# Nanobody mutations against a DUF7768 domain-containing protein

The target was a DUF7768 domain-containing protein from Eubacteriales.

Target sequence: MKRPWAYVCATNDTNSKTLRGYCRTIFQCGYVPVCPRLQDGQFIVLENPDERHAFNEILRDKLLRCTVLVVCGKHSDATTNAEVGLAKKYSKVLTTLDGVLQAAEKGEILTD

Starting nanobody, numbered sequentially along the chain like the target: EVQLVESGGGLVQAGGSLRLSCVASGIGADLKYMAWYRQPPGNERDWVATIIGEKIKYADSVKGRFTVSRDNAKNTLYLQMNSLEPEDTATYYCWDLRNAIWGQGTLVTVSS

In silico complex, binder last:
């Protein structure tokens, strides 16, 4: 059975160790974690406007390919607000780390 | 604010045992969604175990040797480590999956 793809939505100031922790939690709950900042951000130079534009397009494309968006952490910023907006616009399952953990406790996967 | 404090690390000979503690404190602190990680000297932080409610999963490298338990009255998570090997040498951290909080770590050194 294929794991649904879950976008890792976190504030810009979330460090890589914390992002890896979120990804591990989401993976252990039965999803494929998608975190472009942790994955694609390793080789993209965001100070270059063309590369920043490409990264934003990659991020948006990967988000839209996910069925679930998981809001991680207690805080929001302009980035998380925009990503939540996209998830609502395209009818993605919108949840939190607490939501995926509660579902996992019951042996469930959150899907549309 | 939730805080996590690990203790119980030290020097132990190969084949020996050690029990680590992680005390959770602060408003909203509980032990429902927790993890143990370890960071060997000069290496990245590695996953050891994850606790999701009543379900506990272990990394293959520690299965059968390490056991997680908790004492909710003391708000303390335990990691019982048996049959220790030099490869278990690391700083051990507890992690709160819901609140995204790390402890400060406790050093375990296993000598041959």
């Amino acid at each position: 059975m294929k794991r649904p793809w879950a976008y890792v939505c976190a504030t810009n100031d979330t460090n890589s160790k914390t992002l890896r922790g979120y990804c591990r939690t989401i993976f252990q709950c039965g999803y494929v974690p998608v975190c472009p900042r942790l994955q694609d951000g390793q080789f993209i130079v965001l100070e270059n406007p063309d590369e920043r534009h490409a990264f934003n397009e990659i991020l948006r494309d990967k988000l839209l390919r996910c069925t679930v968006l998981v809001v991680c952490g207690k805080h929001s910023d302009a980035t998380t607000n925009a990503e939540v907006g996209l998830a609502k616009k395209y009818s993605k399952v919108l949840t939190t780390l607490d939501g995926v953990l509660q579902a996992a406790e019951k042996g469930e996967i959150l899907t549309d | 604010e939730v805080q996590l404090v690990e203790s119980g690390g030290g020097l132990v000979q190969a084949g020996g045992s050690l029990r680590l503690s992680c005390v959770a404190s602060g408003i909203g602190a509980d032990l429902k969604y927790m993890a143990w990680y370890r960071q060997p000297p000069g290496n990245e932080r590695d996953w050891v175990a994850t606790i999701i409610g009543e379900k506990i999963k272990y990394a293959d490298s520690v299965k059968g040797r390490f056991t997680v338990s908790r004492d909710n009255a003391k708000n303390t998570l335990y990691l019982q480590m048996n049959s220790l090997e030099p490869e278990d040498t690391a700083t051990y951290y507890c992690w709160d999956l819901r609140n995204a909080i790390w402890g400060q770590g406790t050093l375990v050194t296993v000598s041959s």

All structures and effects described here came from comparing computed models, and none was measured.

## CDR1 and CDR3 against the target helices

The first mutant combined Y33W in the binder's CDR1 with L97M in its CDR3. Y33 had packed against target L101 and hydrogen-bonded to E105, while binder L97 had rested on target T25 and L101. Predicted affinity improved, and this mutant became the template. W33 kept the tyrosine's contacts and spread over target D98, Q102 and E105; M97 added packing on Q28 and a backbone hydrogen bond to T25. Binder I52 also reached target A104, although binder K32 lost its salt bridge to E105. Broader coverage of the helices plausibly explained the gain, which could not be assigned to either mutation alone.

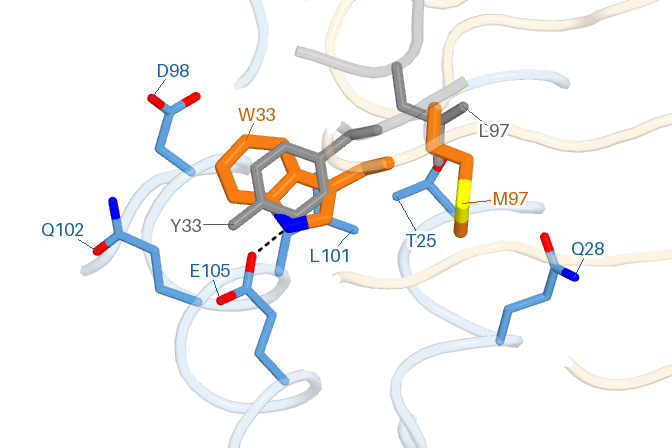
Y33W and L97M near target T25, Q28, D98, L101, Q102 and E105, with old side chains gray, new ones orange and target residues blue. The close-ups each come from a single predicted structure, whose polar contacts are dashed; the text counts only contacts that most of the models share.

W33S was paired with T50G in CDR2. W33 had covered the target surface from D98 to E105, whereas T50 had only grazed Q28. Introducing the pair lowered the predicted affinity. S33 retained only target L101, G50 made no stable contact, and the nanobody shifted, bringing framework residues R45 and W47 against the target while Y37 and I52 lost contacts. The smaller side chains presumably left too little surface to hold the original orientation.

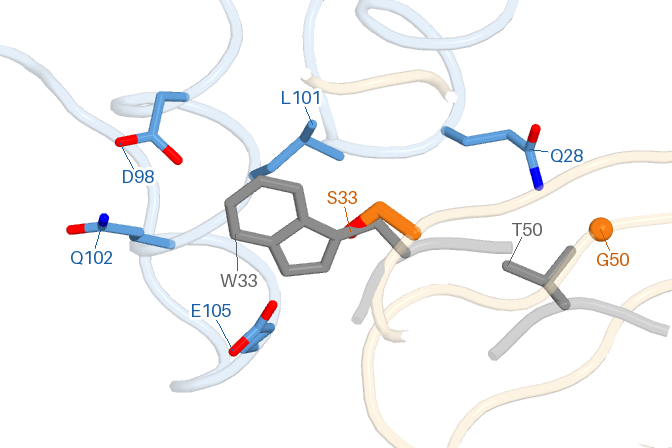
W33S and T50G, with target Q28, D98, L101, Q102 and E105.

R98K altered a CDR3 arginine that packed on target D98 and L101 and formed a salt bridge with D98. Judging by the model, this variant probably bound less strongly. Lysine preserved the salt bridge and the packing on D98 but no longer touched L101. Charge alone thus seemed insufficient, and arginine's longer reach and flat guanidinium group may also have mattered.

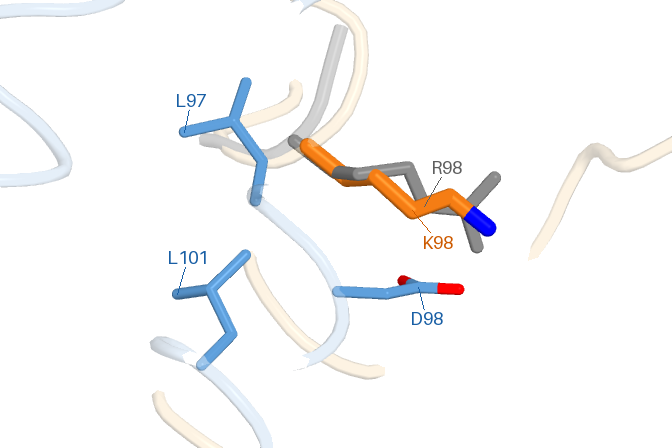
R98K, with target L97, D98 and L101.

## CDR1 and CDR2 around target E105 and Q28

W33L was combined with G53H in CDR2. In the template, W33 packed broadly and hydrogen-bonded to target E105, which G53 barely reached. Predicted affinity fell sharply. The model could not place the nanobody reliably, so there were no new contacts to interpret. Loss of the indole ring, added bulk at position 53, or both could have been responsible.

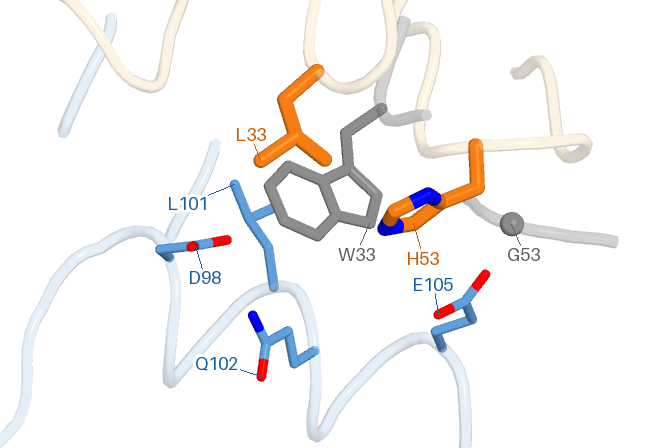
W33L and G53H, with target D98, L101, Q102 and E105.

G53D changed the same glycine, at the fringe of target E105, on its own. Introducing aspartate greatly lowered the predicted affinity, and again no dependable pose emerged. Mutating this position was therefore enough to disrupt the modelled complex. The loop may have needed glycine's small size or backbone freedom, with repulsion from E105 a possible further cost for aspartate.

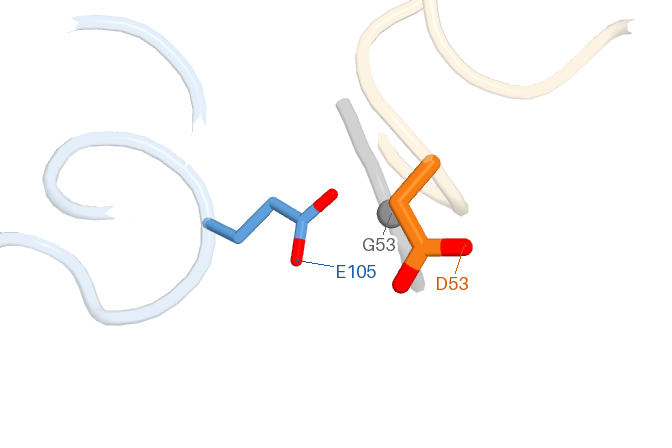
G53D, with target E105.

T50Y replaced the threonine that lightly touched target Q28. The variant was predicted to bind less strongly. Y50 packed on Q28 and hydrogen-bonded to target R24, but binder M97 lost its own contact with Q28. The new interactions apparently did not compensate for fitting a large ring into this part of the interface.

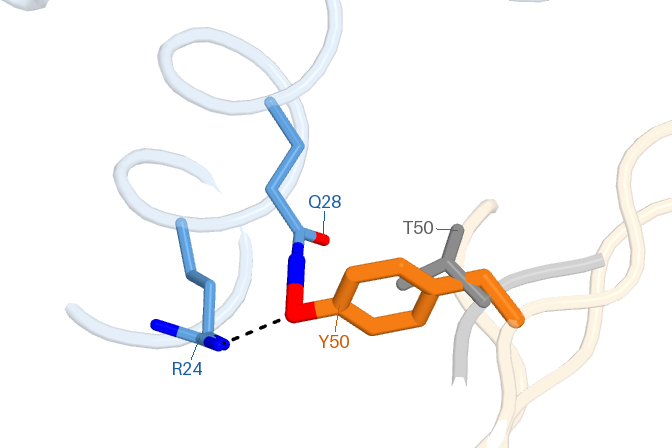
T50Y, with target R24 and Q28.

K32H changed a CDR1 lysine that had no persistent target contact in the template. Predicted affinity was reduced. H32 packed against and hydrogen-bonded to target E105, while binder I52 lost its contact with A104. Since histidine is mostly neutral, one possible explanation was that a positive charge near E105 had been worth more than a direct hydrogen bond.

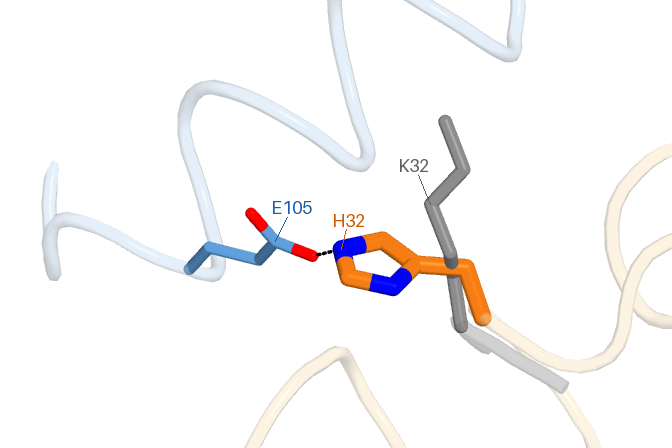
K32H, with target E105.

D30S altered another CDR1 residue without a stable target contact. Introducing serine raised the predicted affinity, and the mutation was carried into the template. S30 made no lasting contact either, so the contacts did not explain the gain. Removing a negative charge from a loop that faced acidic target residues may have helped, as may a change in the loop's preferred shape.

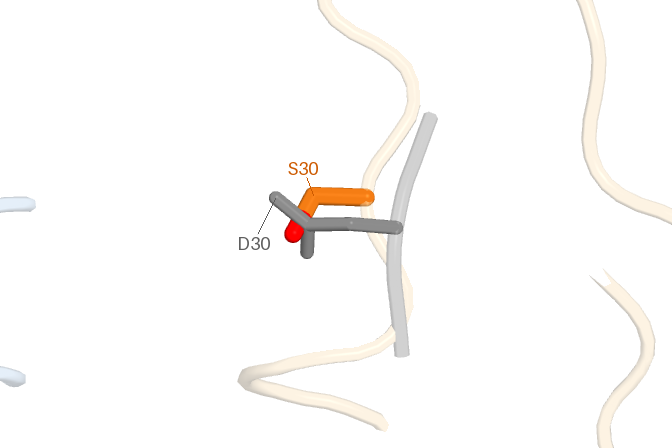
D30S, with no target residue near enough to be drawn.

## CDR3 and the adjoining CDR2 surface

A100I enlarged a CDR3 alanine that lay against target G21 and Y22. In the model, this variant probably bound more strongly, and it became the template, now carrying Y33W, L97M, D30S and A100I. I100 touched the same residues, while packing on target Q28 passed from binder M97 to T50. A glycine leaves an open patch on a helix surface, and the branched, nonpolar isoleucine may have filled the space beside Y22 more completely.

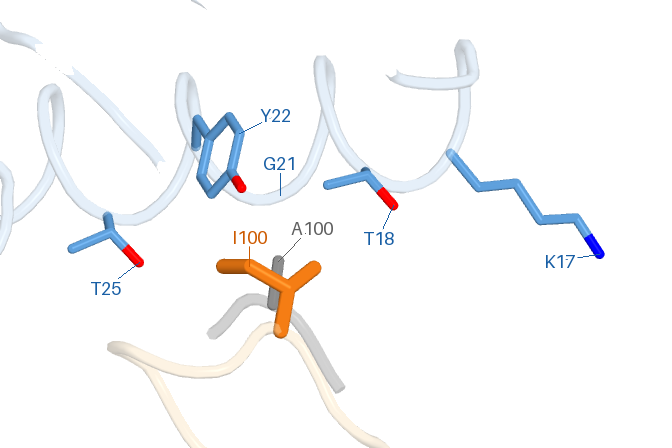
A100I, with target K17, T18, G21, Y22 and T25.

R98P removed the arginine that paired with target D98 and leaned on L101. Predicted affinity dropped steeply. P98 touched L101 but lost all contact with D98, including the salt bridge. Together with the milder result for lysine, this suggested that the position needed both a positive charge and good packing, although proline may also have distorted the CDR3 backbone.

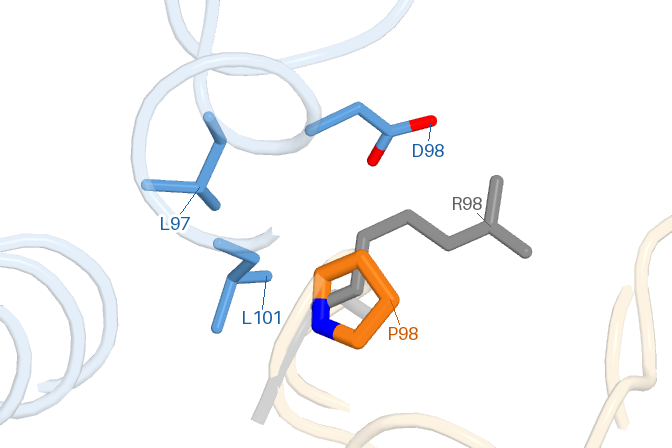
R98P, with target L97, D98 and L101.

I52F in CDR2 was tested together with R98Q. I52 had packed on target A104 and E105, and R98 had supplied the salt bridge to D98. Introducing both lowered the predicted affinity substantially. F52 kept A104 but exchanged E105 for Q28, and binder M97 replaced T50 against Q28. Q98 still packed on D98 and L101, with a neutral hydrogen bond in place of the salt bridge. The lost charge and the altered CDR2 packing were both plausible causes, and this mutant could not separate them.

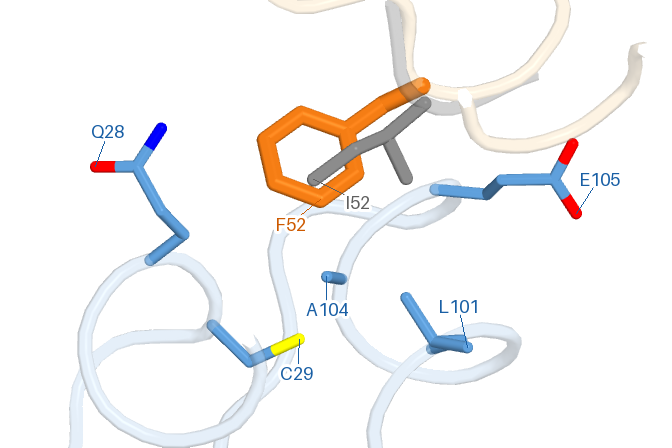
I52F, with target Q28, C29, L101, A104 and E105.

K55H changed a CDR2 lysine that skimmed target A104, E105, K106 and G107, at the end of a helix. The variant was expected to bind less strongly. H55 packed on E105 and hydrogen-bonded to its backbone, and binder M97 regained Q28, but W33 lost its contact with target D98. A flexible positive side chain may have suited this site better, since the C-terminal end of a helix carries a partial negative charge.

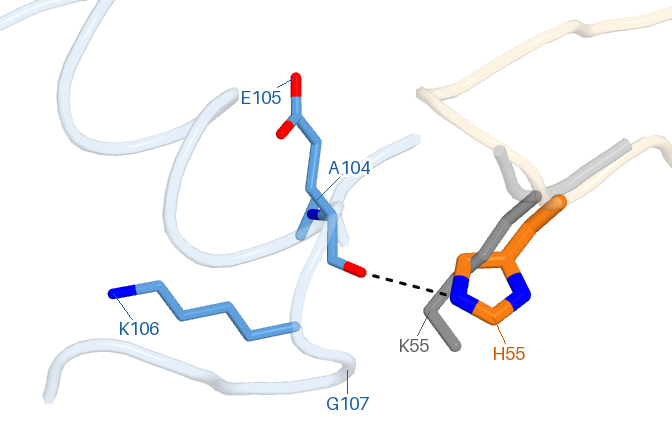
K55H, with target A104, E105, K106 and G107.

T50R was combined with R98K. By this stage T50 both packed on and hydrogen-bonded to target Q28, while R98 still engaged D98 and L101. Predicted affinity was greatly reduced. R50 kept the packing without the hydrogen bond, and K98 again held the salt bridge but lost L101. R98K alone had cost less on an earlier template, which suggested that R50 added to the loss, although it was never tested separately.

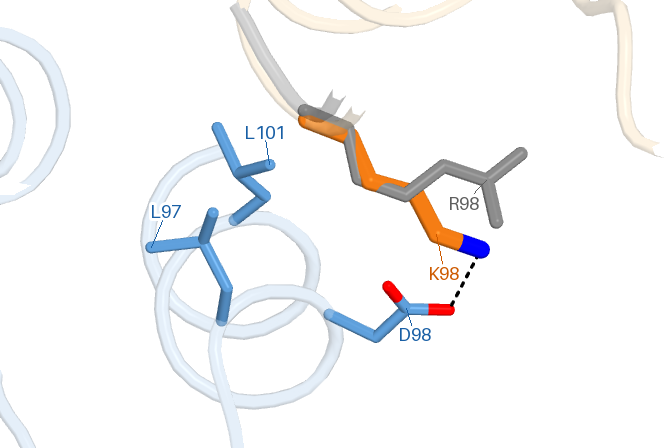
R98K, with target L97, D98 and L101.

## Side chains facing target G21, Q28 and E105

W33F was paired with I100L. W33 had spanned target D98, L101, Q102 and E105, and I100 had covered G21 and Y22. Introducing these conservative mutations lowered the predicted affinity. F33 packed only on L101 and E105 and could not donate the hydrogen bond. L100 extended to target T18, while binder W95 lost contact with G21. Either the smaller ring or the differently branched side chain at position 100 could have worsened the fit.

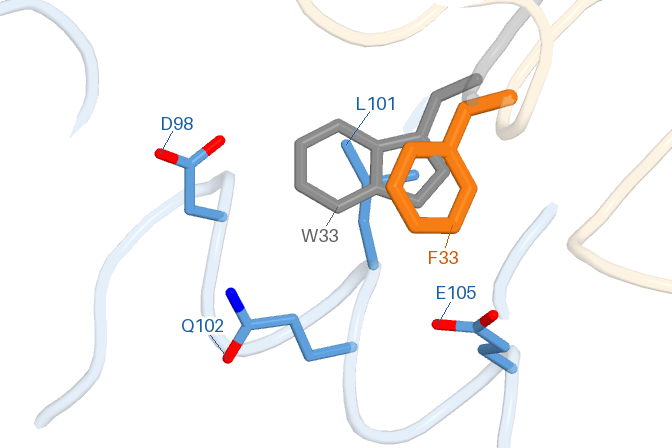
W33F, with target D98, L101, Q102 and E105.

T50W replaced the threonine that packed on and hydrogen-bonded to target Q28. According to the model, the variant probably bound much less strongly. W50 still lay against Q28, but the hydrogen bond disappeared and no new partner was gained. Read alongside the tyrosine and arginine mutants, this pointed to a site better suited to a compact polar residue than to a large one.

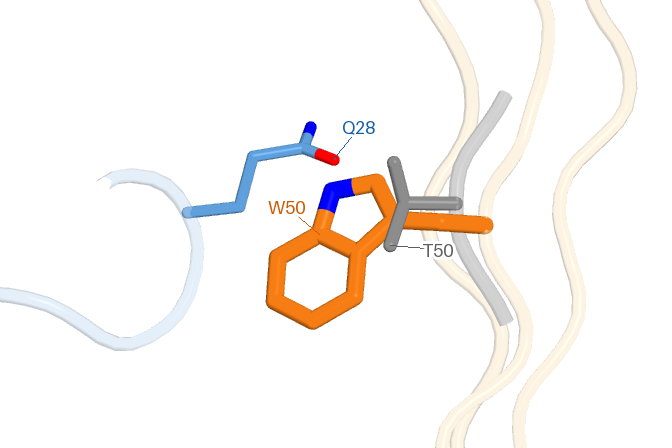
T50W, with target Q28.

I52M changed, on its own, the isoleucine resting on target A104 and E105. Predicted affinity declined markedly. M52 kept only A104; binder W33 also lost target D98, and M97 took over from T50 in packing on Q28. Phenylalanine had likewise failed to keep E105, so isoleucine's compact, branched shape may have helped to seat CDR2 and its neighbours against the helix.

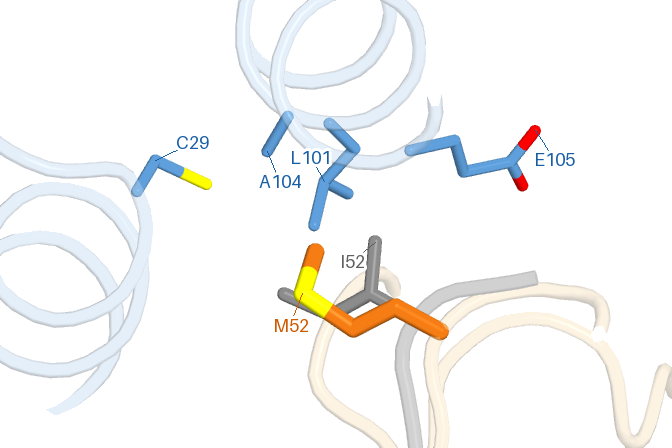
I52M, with target C29, L101, A104 and E105.

G53T placed a small, uncharged side chain at the glycine bordering target E105. Introducing it greatly lowered the predicted affinity. T53 packed on E105, but binder W33 no longer reached target D98. Because threonine, like aspartate, was poorly tolerated, charge could not be the whole explanation, and a need for glycine's size or flexibility fitted all the mutants at this position.

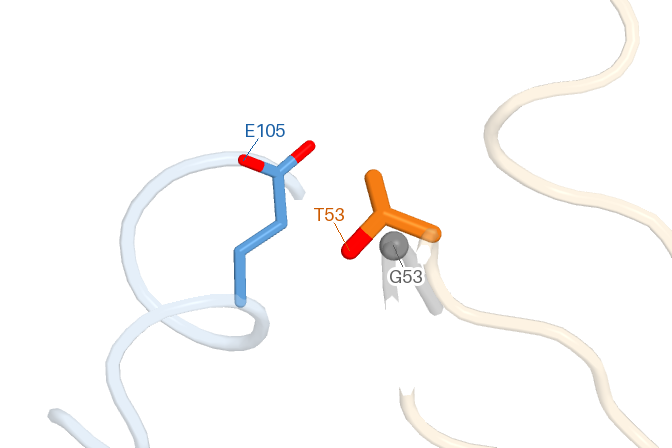
G53T, with target E105.

K32E reversed the charge of a lysine that, in this template, just brushed target E105. The variant was predicted to bind far less strongly. E32 put its carboxylate close to that of E105, where repulsion was the likely penalty. The order of preference, lysine before histidine before glutamate, was consistent with an electrostatic role that required little direct contact.

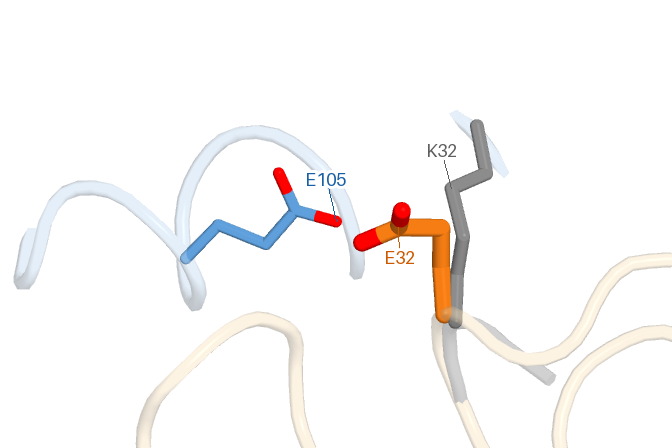
K32E, with target E105.

M97R replaced the CDR3 methionine that packed on target T25 and L101 and hydrogen-bonded to T25 through the backbone. Predicted affinity was severely reduced, and the model found no trustworthy placement for the nanobody. Any explanation was therefore tentative, but a site that had accommodated leucine and methionine was probably too nonpolar and enclosed for a charged guanidinium group.

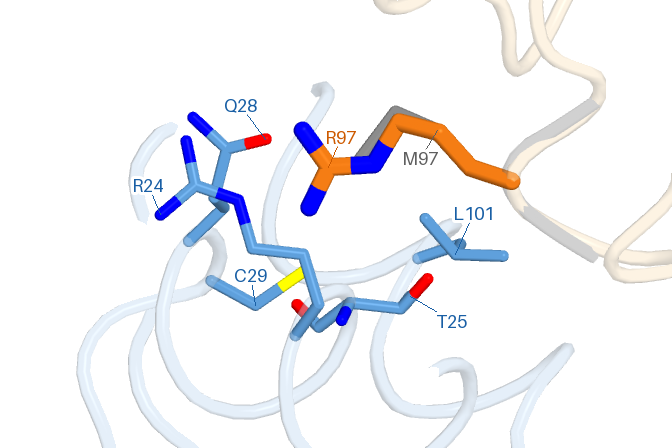
M97R overlaid on the template's pose, with target R24, T25, Q28, C29 and L101.

## What the predictions favored at this interface

The best design carried D30S, Y33W, L97M and A100I. Its interface was modelled with confidence, and its predicted affinity was much higher than that of the starting nanobody.

Final sequence: EVQLVESGGGLVQAGGSLRLSCVASGIGASLKWMAWYRQPPGNERDWVATIIGEKIKYADSVKGRFTVSRDNAKNTLYLQMNSLEPEDTATYYCWDMRNIIWGQGTLVTVSS

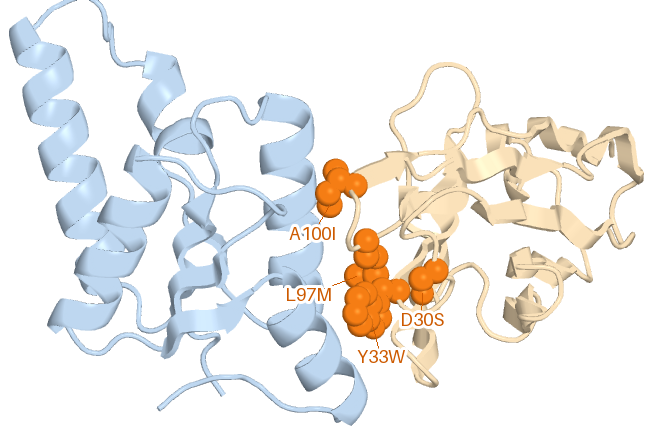
The final complex, with the target pale blue, the binder pale orange and the side chains that differ from the start as orange spheres.

The predictions favored a binder that covered two helical stretches of the target, G21 to Q28 and D98 to E105. On the first, binder I100 and W95 supplied nonpolar bulk around G21, framework Y37 hydrogen-bonded to R24, and position 50 called for a small polar side chain, threonine, facing Q28. Position 97 bridged target T25 and L101 and suited an uncharged, hydrophobic residue such as methionine.

On the second stretch, the models preferred a broad aromatic hydrogen-bond donor, tryptophan, at binder position 33, and a branched isoleucine at 52 against target A104 and E105. Arginine at binder position 98 combined a salt bridge to target D98 with packing on L101. Around the edge, the preferred binder residues were lysine at 32 and 55, glycine at 53, and serine rather than aspartate at 30.

The predictions argued against negative charge near target E105, bulk at binder position 50, a charge at 97, and replacement of binder I52, G53 or R98. An added contact was not enough in itself: several mutants gained a hydrogen bond yet lost predicted affinity, often as a neighbouring binder residue slipped from its target partner.